Mutating a nanobody against a Bacteroidales histidine phosphatase family protein

The target is a histidine phosphatase family protein from a Bacteroidales bacterium: MAYKELFVLRHAKSSWDEPDKDDIDRALTTRGINDAYSMANRLIKHLKEVDLIVTSHANRAMHTSTIFAGVIGYPFEKIKITSRIYEVSEIQLSTLVKELPEDLTRILIVGHNPTFTYYVNRYLLKSIDNIPTAGIVGMSFNTASWKDISRENLQSSFFEFPKKEQ

The starting nanobody, numbered sequentially along its chain: DVQLVESGGGLVQPGGSLRLSCAASGDPGSVDEWGWYRQAPGKQRELVATIDEGGSTNYADSVKGRFTISRDNAKNTVYLQMNSLRPEDTAVYYCNAELRPSPNRVANYWGQGTLVTVSS

Here is the predicted structure of the unmutated complex.
């Protein structure tokens, strides 16, 4: 049965404590690093065999991606970094996803709100209010092509996020 | 992994009845909410009815009094009894199961759909 599976991960918690630092360079907090490790370990069954990790080039997204890759055993040199996920609309993000390699089945994208929340709600009939930092939405589509993913062929989804009492 | 399979669709005359079934495979455990949705050609998928773990039901206004949702926990199955069918009920009917396996995780599963045609 042909399918495509997309994992949509919002970067982990980052700091505003350095006001002179450009937004793109803001670092993860200690809490963010811990959450990223915790979430990667909780999700290893879903993410173990992803074909591709694509990340925003923002520091917080790249760092989050590196943590996940390390936990799930994904080679660091194969992480694809792009500027096409940073400060983009959900329509622009949709274009990027529909251009993903058709021979790849399971893809993790790492990026930012509000775009990521708006983007997943294009597919989730039961929409969510917000993807928190280090939160992830997984969507499985019954189709052979990234160009054809739609609400109509969404077979299953999950939404998972860090525990509040960390 | 959970898979949902709908059955019971078909062609029926206006005023007729059909009973839809949706069975879950893969042992879903405790399903937080079952739902029936439908999609007519050229339209968005819309809610028809839900039943939660406590047995509370909800119906779209267009089907109240005509449709009844029920469940059989032992069989991991949800049903939709559709009476007094009208041509505007023609659609593909989809089953949904929503699971909450932990406070920090929500999962949704959809069936492939079963066609209901109400036509003279």
């Amino acid at each position: 049965m042909a399918y495509k599976e997309l994992f949509v991960l919002r970067h982990a918690k980052s700091s505003w404590d350095e006001p002179d630092k450009d937004d793109i360079d803001r670092a993860l907090t200690t809490r963010g690093i811990n959450d990223a490790y915790s979430m990667a370990n909780r999700l290893i069954k879903h993410l173990k065999e992803v074909d591709l990790i694509v990340t925003s080039h923002a520091n917080r997204a790249m760092h989050t991606s590196t943590i996940f890759a390390g936990v799930i055993g994904y080679p660091f040199e194969k992480i694809k970094i792009t500027s096409r996920i940073y400060e983009v609309s959900e329509i622009q993000l949709s274009t990027l996803v529909k251009e993903l390699p058709e021979d790849l089945t399971r893809i993790l994208i790492v990026g930012h709100n509000p775009t990521f929340t708006y983007y997943v709600n294009r597919y989730l009939l039961k929409s969510i209010d917000n993807i928190p930092t280090a939160g992830i939405v997984g969507m499985s589509f019954n189709t052979a092509s990234w160009k054809d993913i739609s609400r109509e062929n969404l077979q299953s989804s999950f939404f998972e996020f860090p525990k509040k009492e960390q | 992994d959970v898979q949902l399979v709908e059955s019971g669709g078909g062609l029926v005359q206006p005023g007729g009845s059909l009973r839809l079934s949706c069975a879950a495979s893969g042992d879903p455990g405790s399903v937080d909410e079952w739902g029936w949705y439908r999609q007519a050609p050229g339209k968005q998928r819309e809610l028809v009815a839900t039943i939660d773990e406590g047995g509370s039901t909800n119906y779209a206004d267009s089907v109240k009094g005509r449709f009844t949702i029920s469940r059989d926990n032992a069989k991991n199955t949800v049903y939709l009894q559709m009476n007094s069918l009208r041509p505007e009920d023609t659609a593909v009917y989809y089953c949904n199961a929503e699971l909450r396996p932990s406070p920090n995780r929500v999962a949704n599963y959809w069936g492939q759909g079963t066609l209901v045609t109400v036509s003279s």

All structures and binding changes here are computational predictions, not experimental observations.

Round 1 tries E98R, and the predicted call is much worse. In the starting design, Glu98 of the nanobody's CDR3 loop forms a salt bridge with the target's Lys126. With arginine there, the model finds no reliable way to place the binder. The likely cause is that an attraction between opposite charges has become a repulsion. The starting design remains the template, meaning the best design so far, which each round mutates and is judged against.

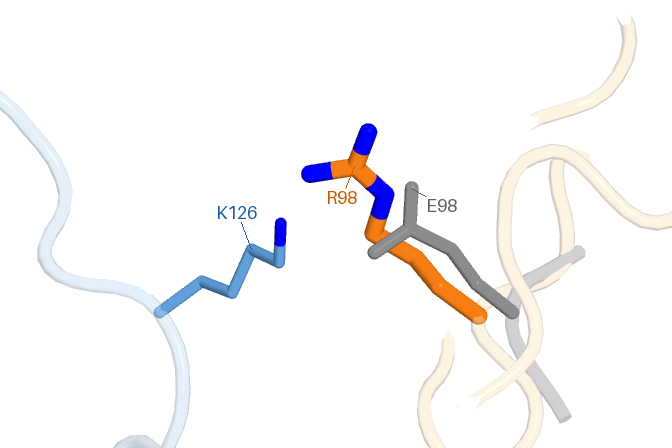
E98R beside the target's Lys126, with the old side chain in gray, the new one in orange and target residues in blue. Only one of the repeated predictions is pictured each time, with dashes for its possible hydrogen bonds; the text follows the consensus of the predictions, so the two can differ.

Round 2 pairs N104W with V106N, and my guess from the prediction is that they weaken binding severely. In the template, these CDR3 residues hold the target backbone to backbone: Asn104 bonds with Phe161, and Val106 with Phe159. Asn104 also rests against the target's Phe161 and Lys163. The variant has no dependable pose. Valine favors an extended backbone more than asparagine does, which could matter here, but either mutation might be responsible. Both are dropped.

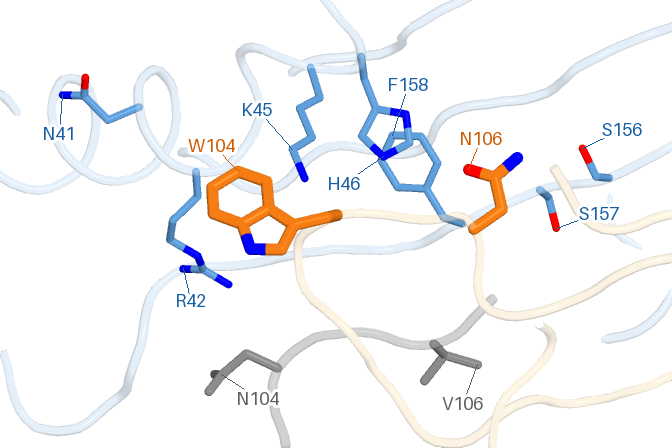
N104W and V106N overlaid on the template's pose, near target residues including Arg42, His46 and Phe158.

In round 3, Y109D seems to diminish predicted affinity sharply. The ring of Tyr109, in CDR3, lies against Ser156 on a strand of the target, whereas the aspartate variant cannot be placed with any certainty. Aspartate is costly to shield from water and poorly suited to strands, and either property could be the trouble. Tyr109 stays.

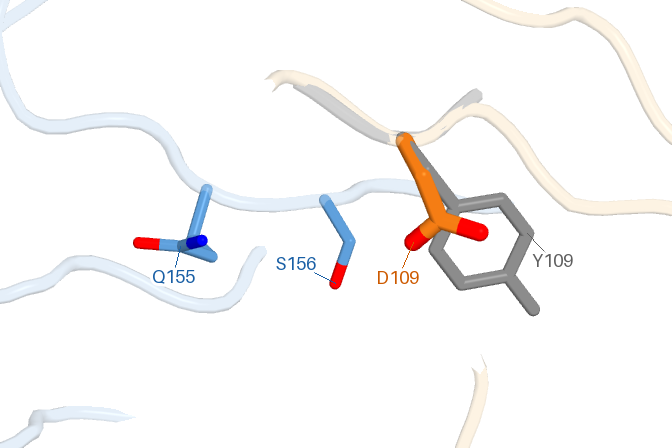
Y109D overlaid on the template's pose, beside the target's Gln155 and Ser156.

Against the target, round 4's A107L makes for a better binder in the model. Ala107, in CDR3, only grazes the target's Ser157 and Phe158, while leucine reaches far enough to sit against the Phe158 ring. The binder's Arg105 gives up its own contact with that ring and its hydrogen bond to the target's His46. Covering an aromatic surface with a nonpolar side chain apparently outweighs those losses. A107L joins the template.

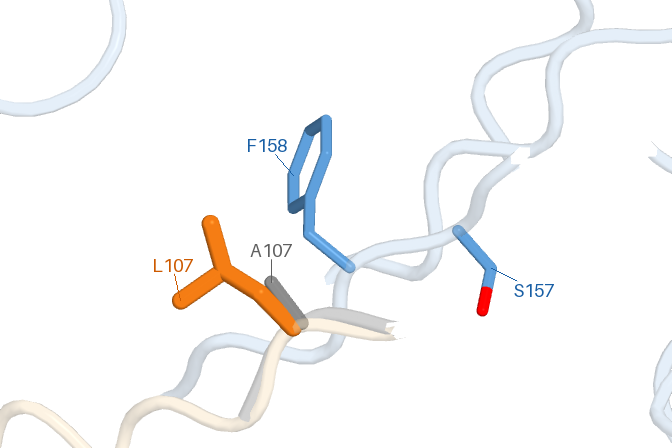
A107L next to the target's Ser157 and Phe158.

Round 5 brings E33R and R105L, and predicted affinity shows no real departure from the template. Glu33, in CDR1, has a salt bridge to the target's Lys126, and arginine puts a like charge there instead. Leu105 still leans on the target's Glu160 but cannot keep Arg105's salt bridge to it. It is surprising that these losses cost so little, and one mutation may be offsetting the other. Neither is kept.

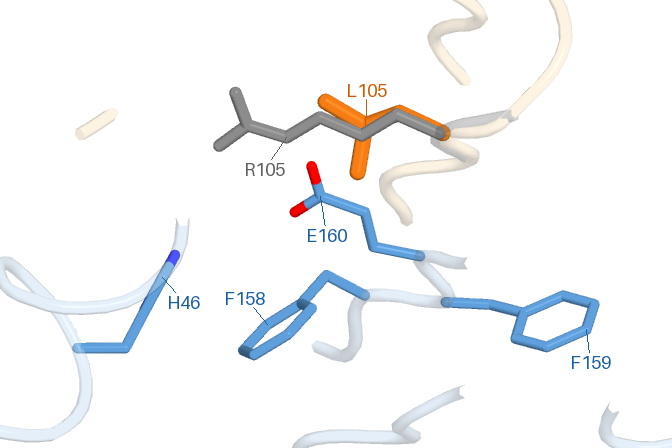
R105L among the target's His46, Phe158, Phe159 and Glu160.

Round 6 combines N104P and R105K, which, from what the model says, likely diminish binding a great deal. Pro104 touches the target's Phe161 and Lys163 but loses Asn104's hydrogen bonding to the Phe161 backbone. Lys105 bonds to the target's His46 and lies along Glu160 without a salt bridge. Proline has no backbone NH to donate, making it my main suspect, though it is not tested alone. The template is unchanged.

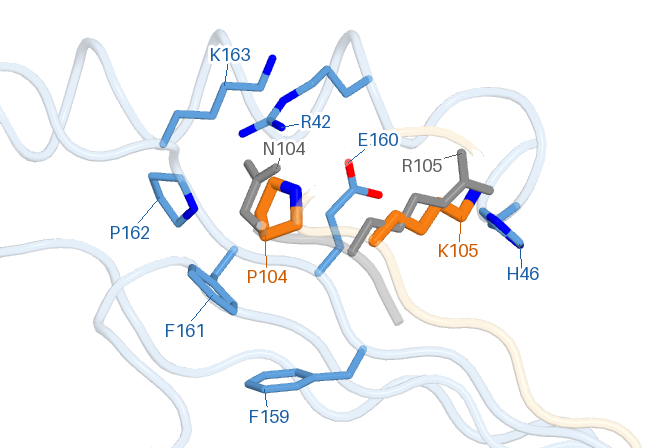
N104P and R105K near the target's His46 and the stretch from Phe159 to Lys163.

For round 7, E33R with Y109D, the computed call is worse. Arg33 makes no lasting contact, so Glu33's salt bridge to the target's Lys126 is gone. Asp109 only brushes the target's Gln155 and Ser156, with none of the tyrosine's snug fit. The decline agrees with round 3, although E33R may share the blame. Both are discarded.

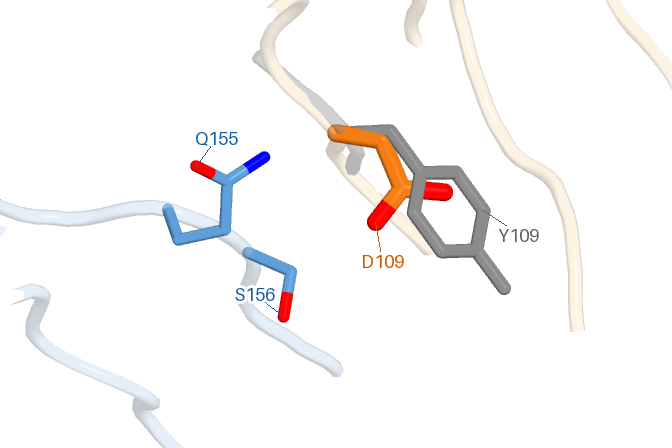
Y109D beside the target's Gln155 and Ser156.

Round 8 tries R105L with L107I, and going by the prediction, my guess is that they strengthen binding. Leu105 gives up the salt bridge to the target's Glu160 but lies against both that residue and Phe158. Ile107 merely skims Ser157 and Phe158, so the job of covering the ring passes from binder position 107 to 105. The binder's Asn108 also gains a hydrogen bond to the target's Lys126. Nonpolar contact appears to serve this patch well, though the credit belongs to the pair. Both enter the template.

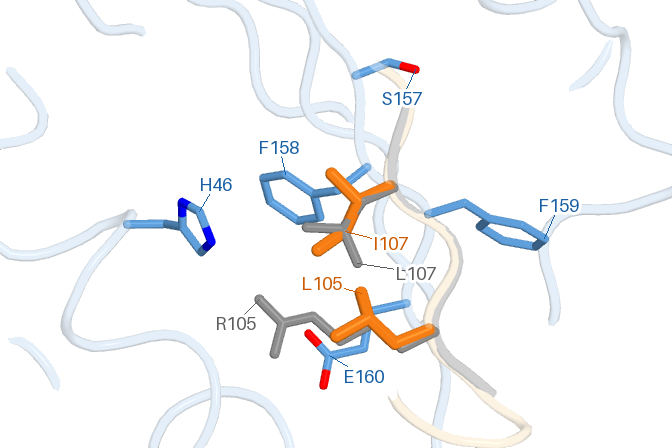
R105L and L107I near the target's His46 and the strand from Ser157 to Glu160.

In round 9, G55L and L105Y seem to lower modelled affinity. Position 55, in CDR2, makes no sustained contact as glycine or leucine, and Tyr105 meets the same target residues as Leu105, Phe158 and Glu160. The contacts do not explain the decline. The ring may fit less well, or the loop may need glycine's flexibility. Neither mutation is carried forward.

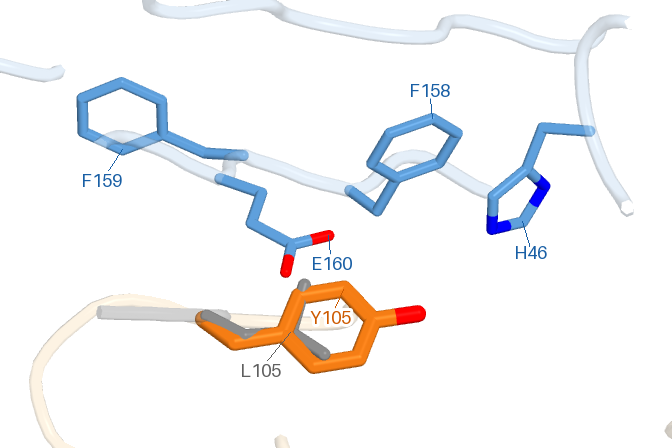
L105Y with the target's His46, Phe158, Phe159 and Glu160.

Round 10's N104W and Y109T make for an essentially unchanged binder in the prediction. Trp104 keeps the backbone bond to the target's Phe161 and extends its side chain to Lys163, while Thr109 has only a light touch on Gln155 and Ser156. Tryptophan can evidently be accommodated at 104, which turns suspicion for round 2 toward V106N. The template stands.

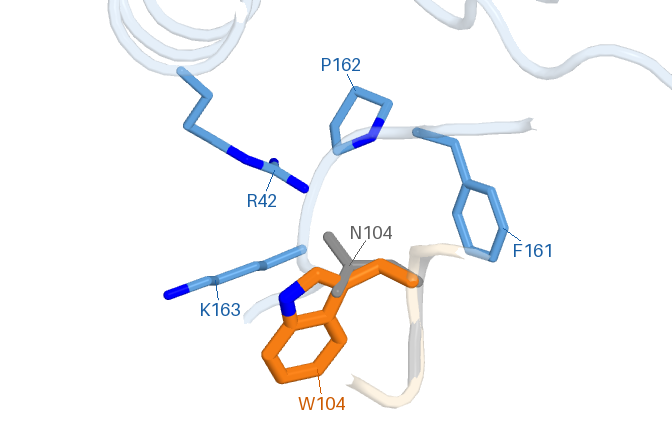
N104W near the target's Arg42, Phe161, Pro162 and Lys163.

Round 11 takes D32S with N104W, and computed affinity stays level with the template. Position 32, in CDR1, has no persistent contact as aspartate or serine. Trp104 again preserves the backbone bond to the target's Phe161 and adds contact with Lys163. The extra bulk brings no evident reward in either pairing, perhaps because this position works mainly through its backbone. Both mutations are set aside.

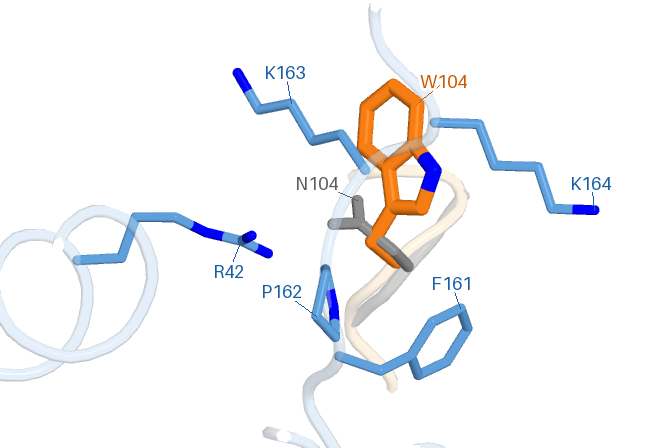
N104W near the target's Arg42 and the loop from Phe161 to Lys164.

Round 12 introduces I107T and Y109K, which the model says likely diminish binding. Thr107 grazes the target's Ser157 and Phe158 just as isoleucine does, and Lys109 lies against Ser156 as tyrosine does. Nearby, the binder's Asn96 and Asn108 lose their hydrogen bonds to the target's Lys126, but that also happens in round 10 without a net penalty. A more polar residue beside Phe158, or a charge at 109, could be the cause. Neither is retained.

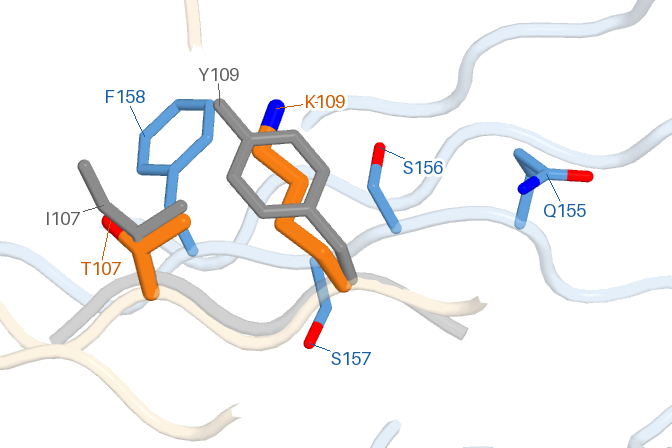
I107T and Y109K along the target's strand from Gln155 to Phe158.

Round 13 is D32S with Y109T, and the predicted call is better. Ser32, like the aspartate before it, has no regular contact, and Thr109 only just reaches the target's Gln155 and Ser156. The binder's framework adjusts: Tyr37 replaces Arg45 against the target's Leu125, and Trp110 and Gln112 gain hydrogen bonds to Gln155. Meanwhile, Asn96 and Asn108 let go of Lys126.

Threonine suits strands and may help this end of CDR3 settle. Yet the same shifts appear in round 10's tie, so they cannot fully explain the gain, and neither mutation is tested alone. Both become part of the template.

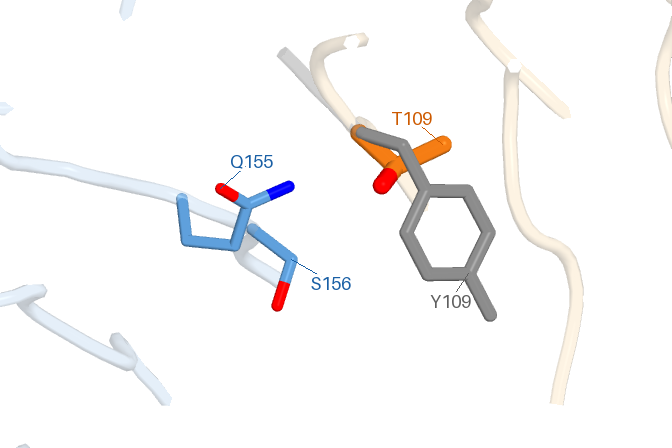
Y109T beside the target's Gln155 and Ser156.

Round 14 tries S56I and N108Y, and my guess from the model is that they weaken binding. Position 56, in CDR2, has no stable contact before or after. Tyr108 keeps Asn108's backbone bond with the target's Ser157 and adds contact with Lys126. More contact does not mean a better fit here, possibly because the ring crowds that lysine, though S56I could also be at fault. The template keeps its original residues.

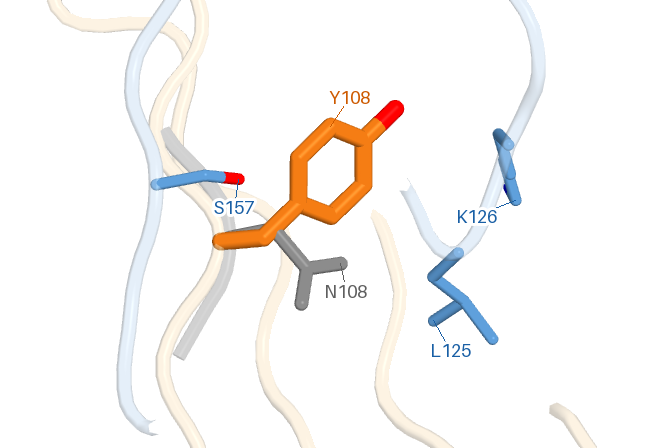
N108Y among the target's Leu125, Lys126 and Ser157.

In round 15, V106I seems to leave predicted affinity intact. Isoleucine makes the same backbone bond with the target's Phe159 as valine and gains nothing new. Both side chains are beta-branched, forking close to the backbone, so they plausibly support the extended strand equally well. Val106 stays.

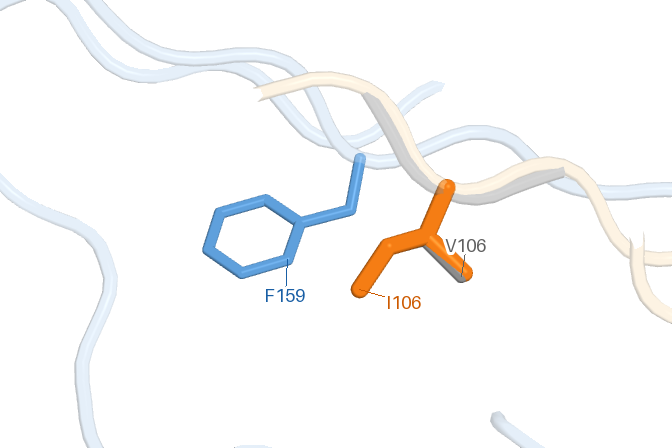
V106I beside the target's Phe159.

Round 16's N96F makes for a worse binder in the model. Asn96, at the base of CDR3, is only just in reach of the target's Leu125, whereas phenylalanine presses against it. That sounds like a good hydrophobic match, but the binder's Tyr37 and Trp110 already attend to this leucine. Another ring may crowd the site or displace a useful polar group near Lys126. The mutation is dropped.

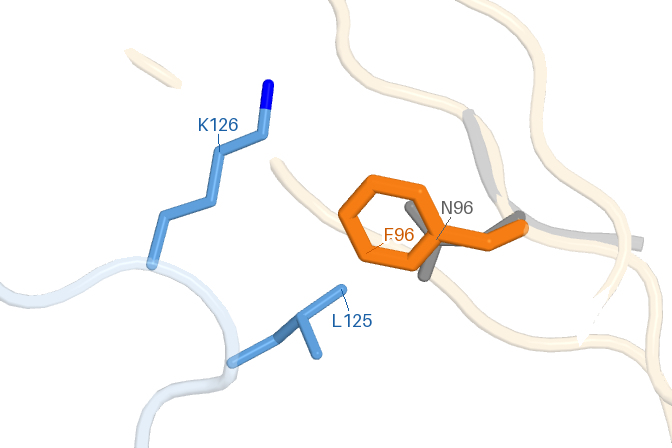
N96F near the target's Leu125 and Lys126.

Round 17 tests N108L, and predicted affinity declines from the template. Leu108 retains the backbone bond with the target's Ser157 and adds contact with Leu125. Since the mutation comes alone, the loss traces to this side chain. Together with round 14, it suggests that a small polar residue suits this spot better than a larger, greasier one. Asn108 stays.

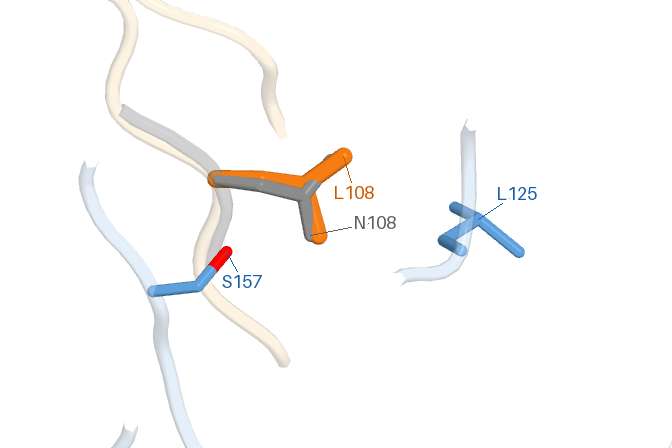
N108L between the target's Leu125 and Ser157.

The best design overall is the round 13 template, which carries D32S, R105L, A107I and Y109T relative to the start. It has a confidently modelled interface and is predicted to bind far better than the starting nanobody.

Its sequence is: DVQLVESGGGLVQPGGSLRLSCAASGDPGSVSEWGWYRQAPGKQRELVATIDEGGSTNYADSVKGRFTISRDNAKNTVYLQMNSLRPEDTAVYYCNAELRPSPNLVINTWGQGTLVTVSS

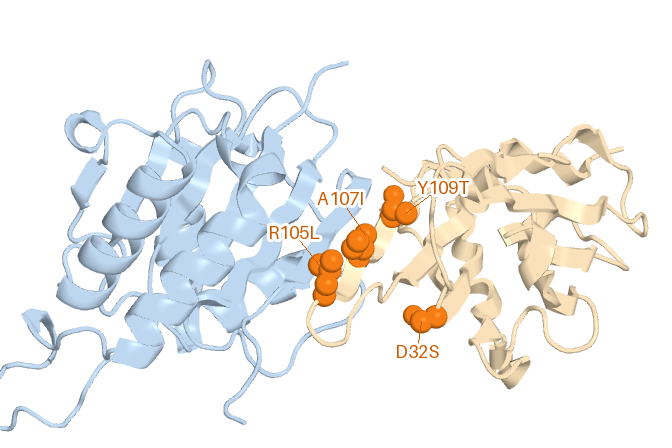
The final complex, with the target in pale blue, the binder in pale orange and side chains that differ from the start as orange spheres.

For this target, the predictions favor a binder that runs alongside the exposed strand, with backbone hydrogen bonds from binder positions 104, 106, 108 and 110 to the target's Phe161, Phe159, Ser157 and Gln155. Asparagine suffices at 104, valine or isoleucine at 106, and asparagine is preferred at 108. The target's Phe158 appears to want nonpolar cover, best supplied here by Leu105 with Ile107 beside it. Its Lys126 is met by the acidic Glu33 and Glu98, and its Leu125 by the aromatic Tyr37 and Trp110. At binder position 109, uncharged threonine or tyrosine is favored.

The predictions argue most directly against arginine at 98, aspartate at 109, phenylalanine at 96 and leucine at 108. With less certainty, since they appear only in pairs, they also discourage proline at 104, asparagine at 106, lysine at 109 and tyrosine at 105 or 108.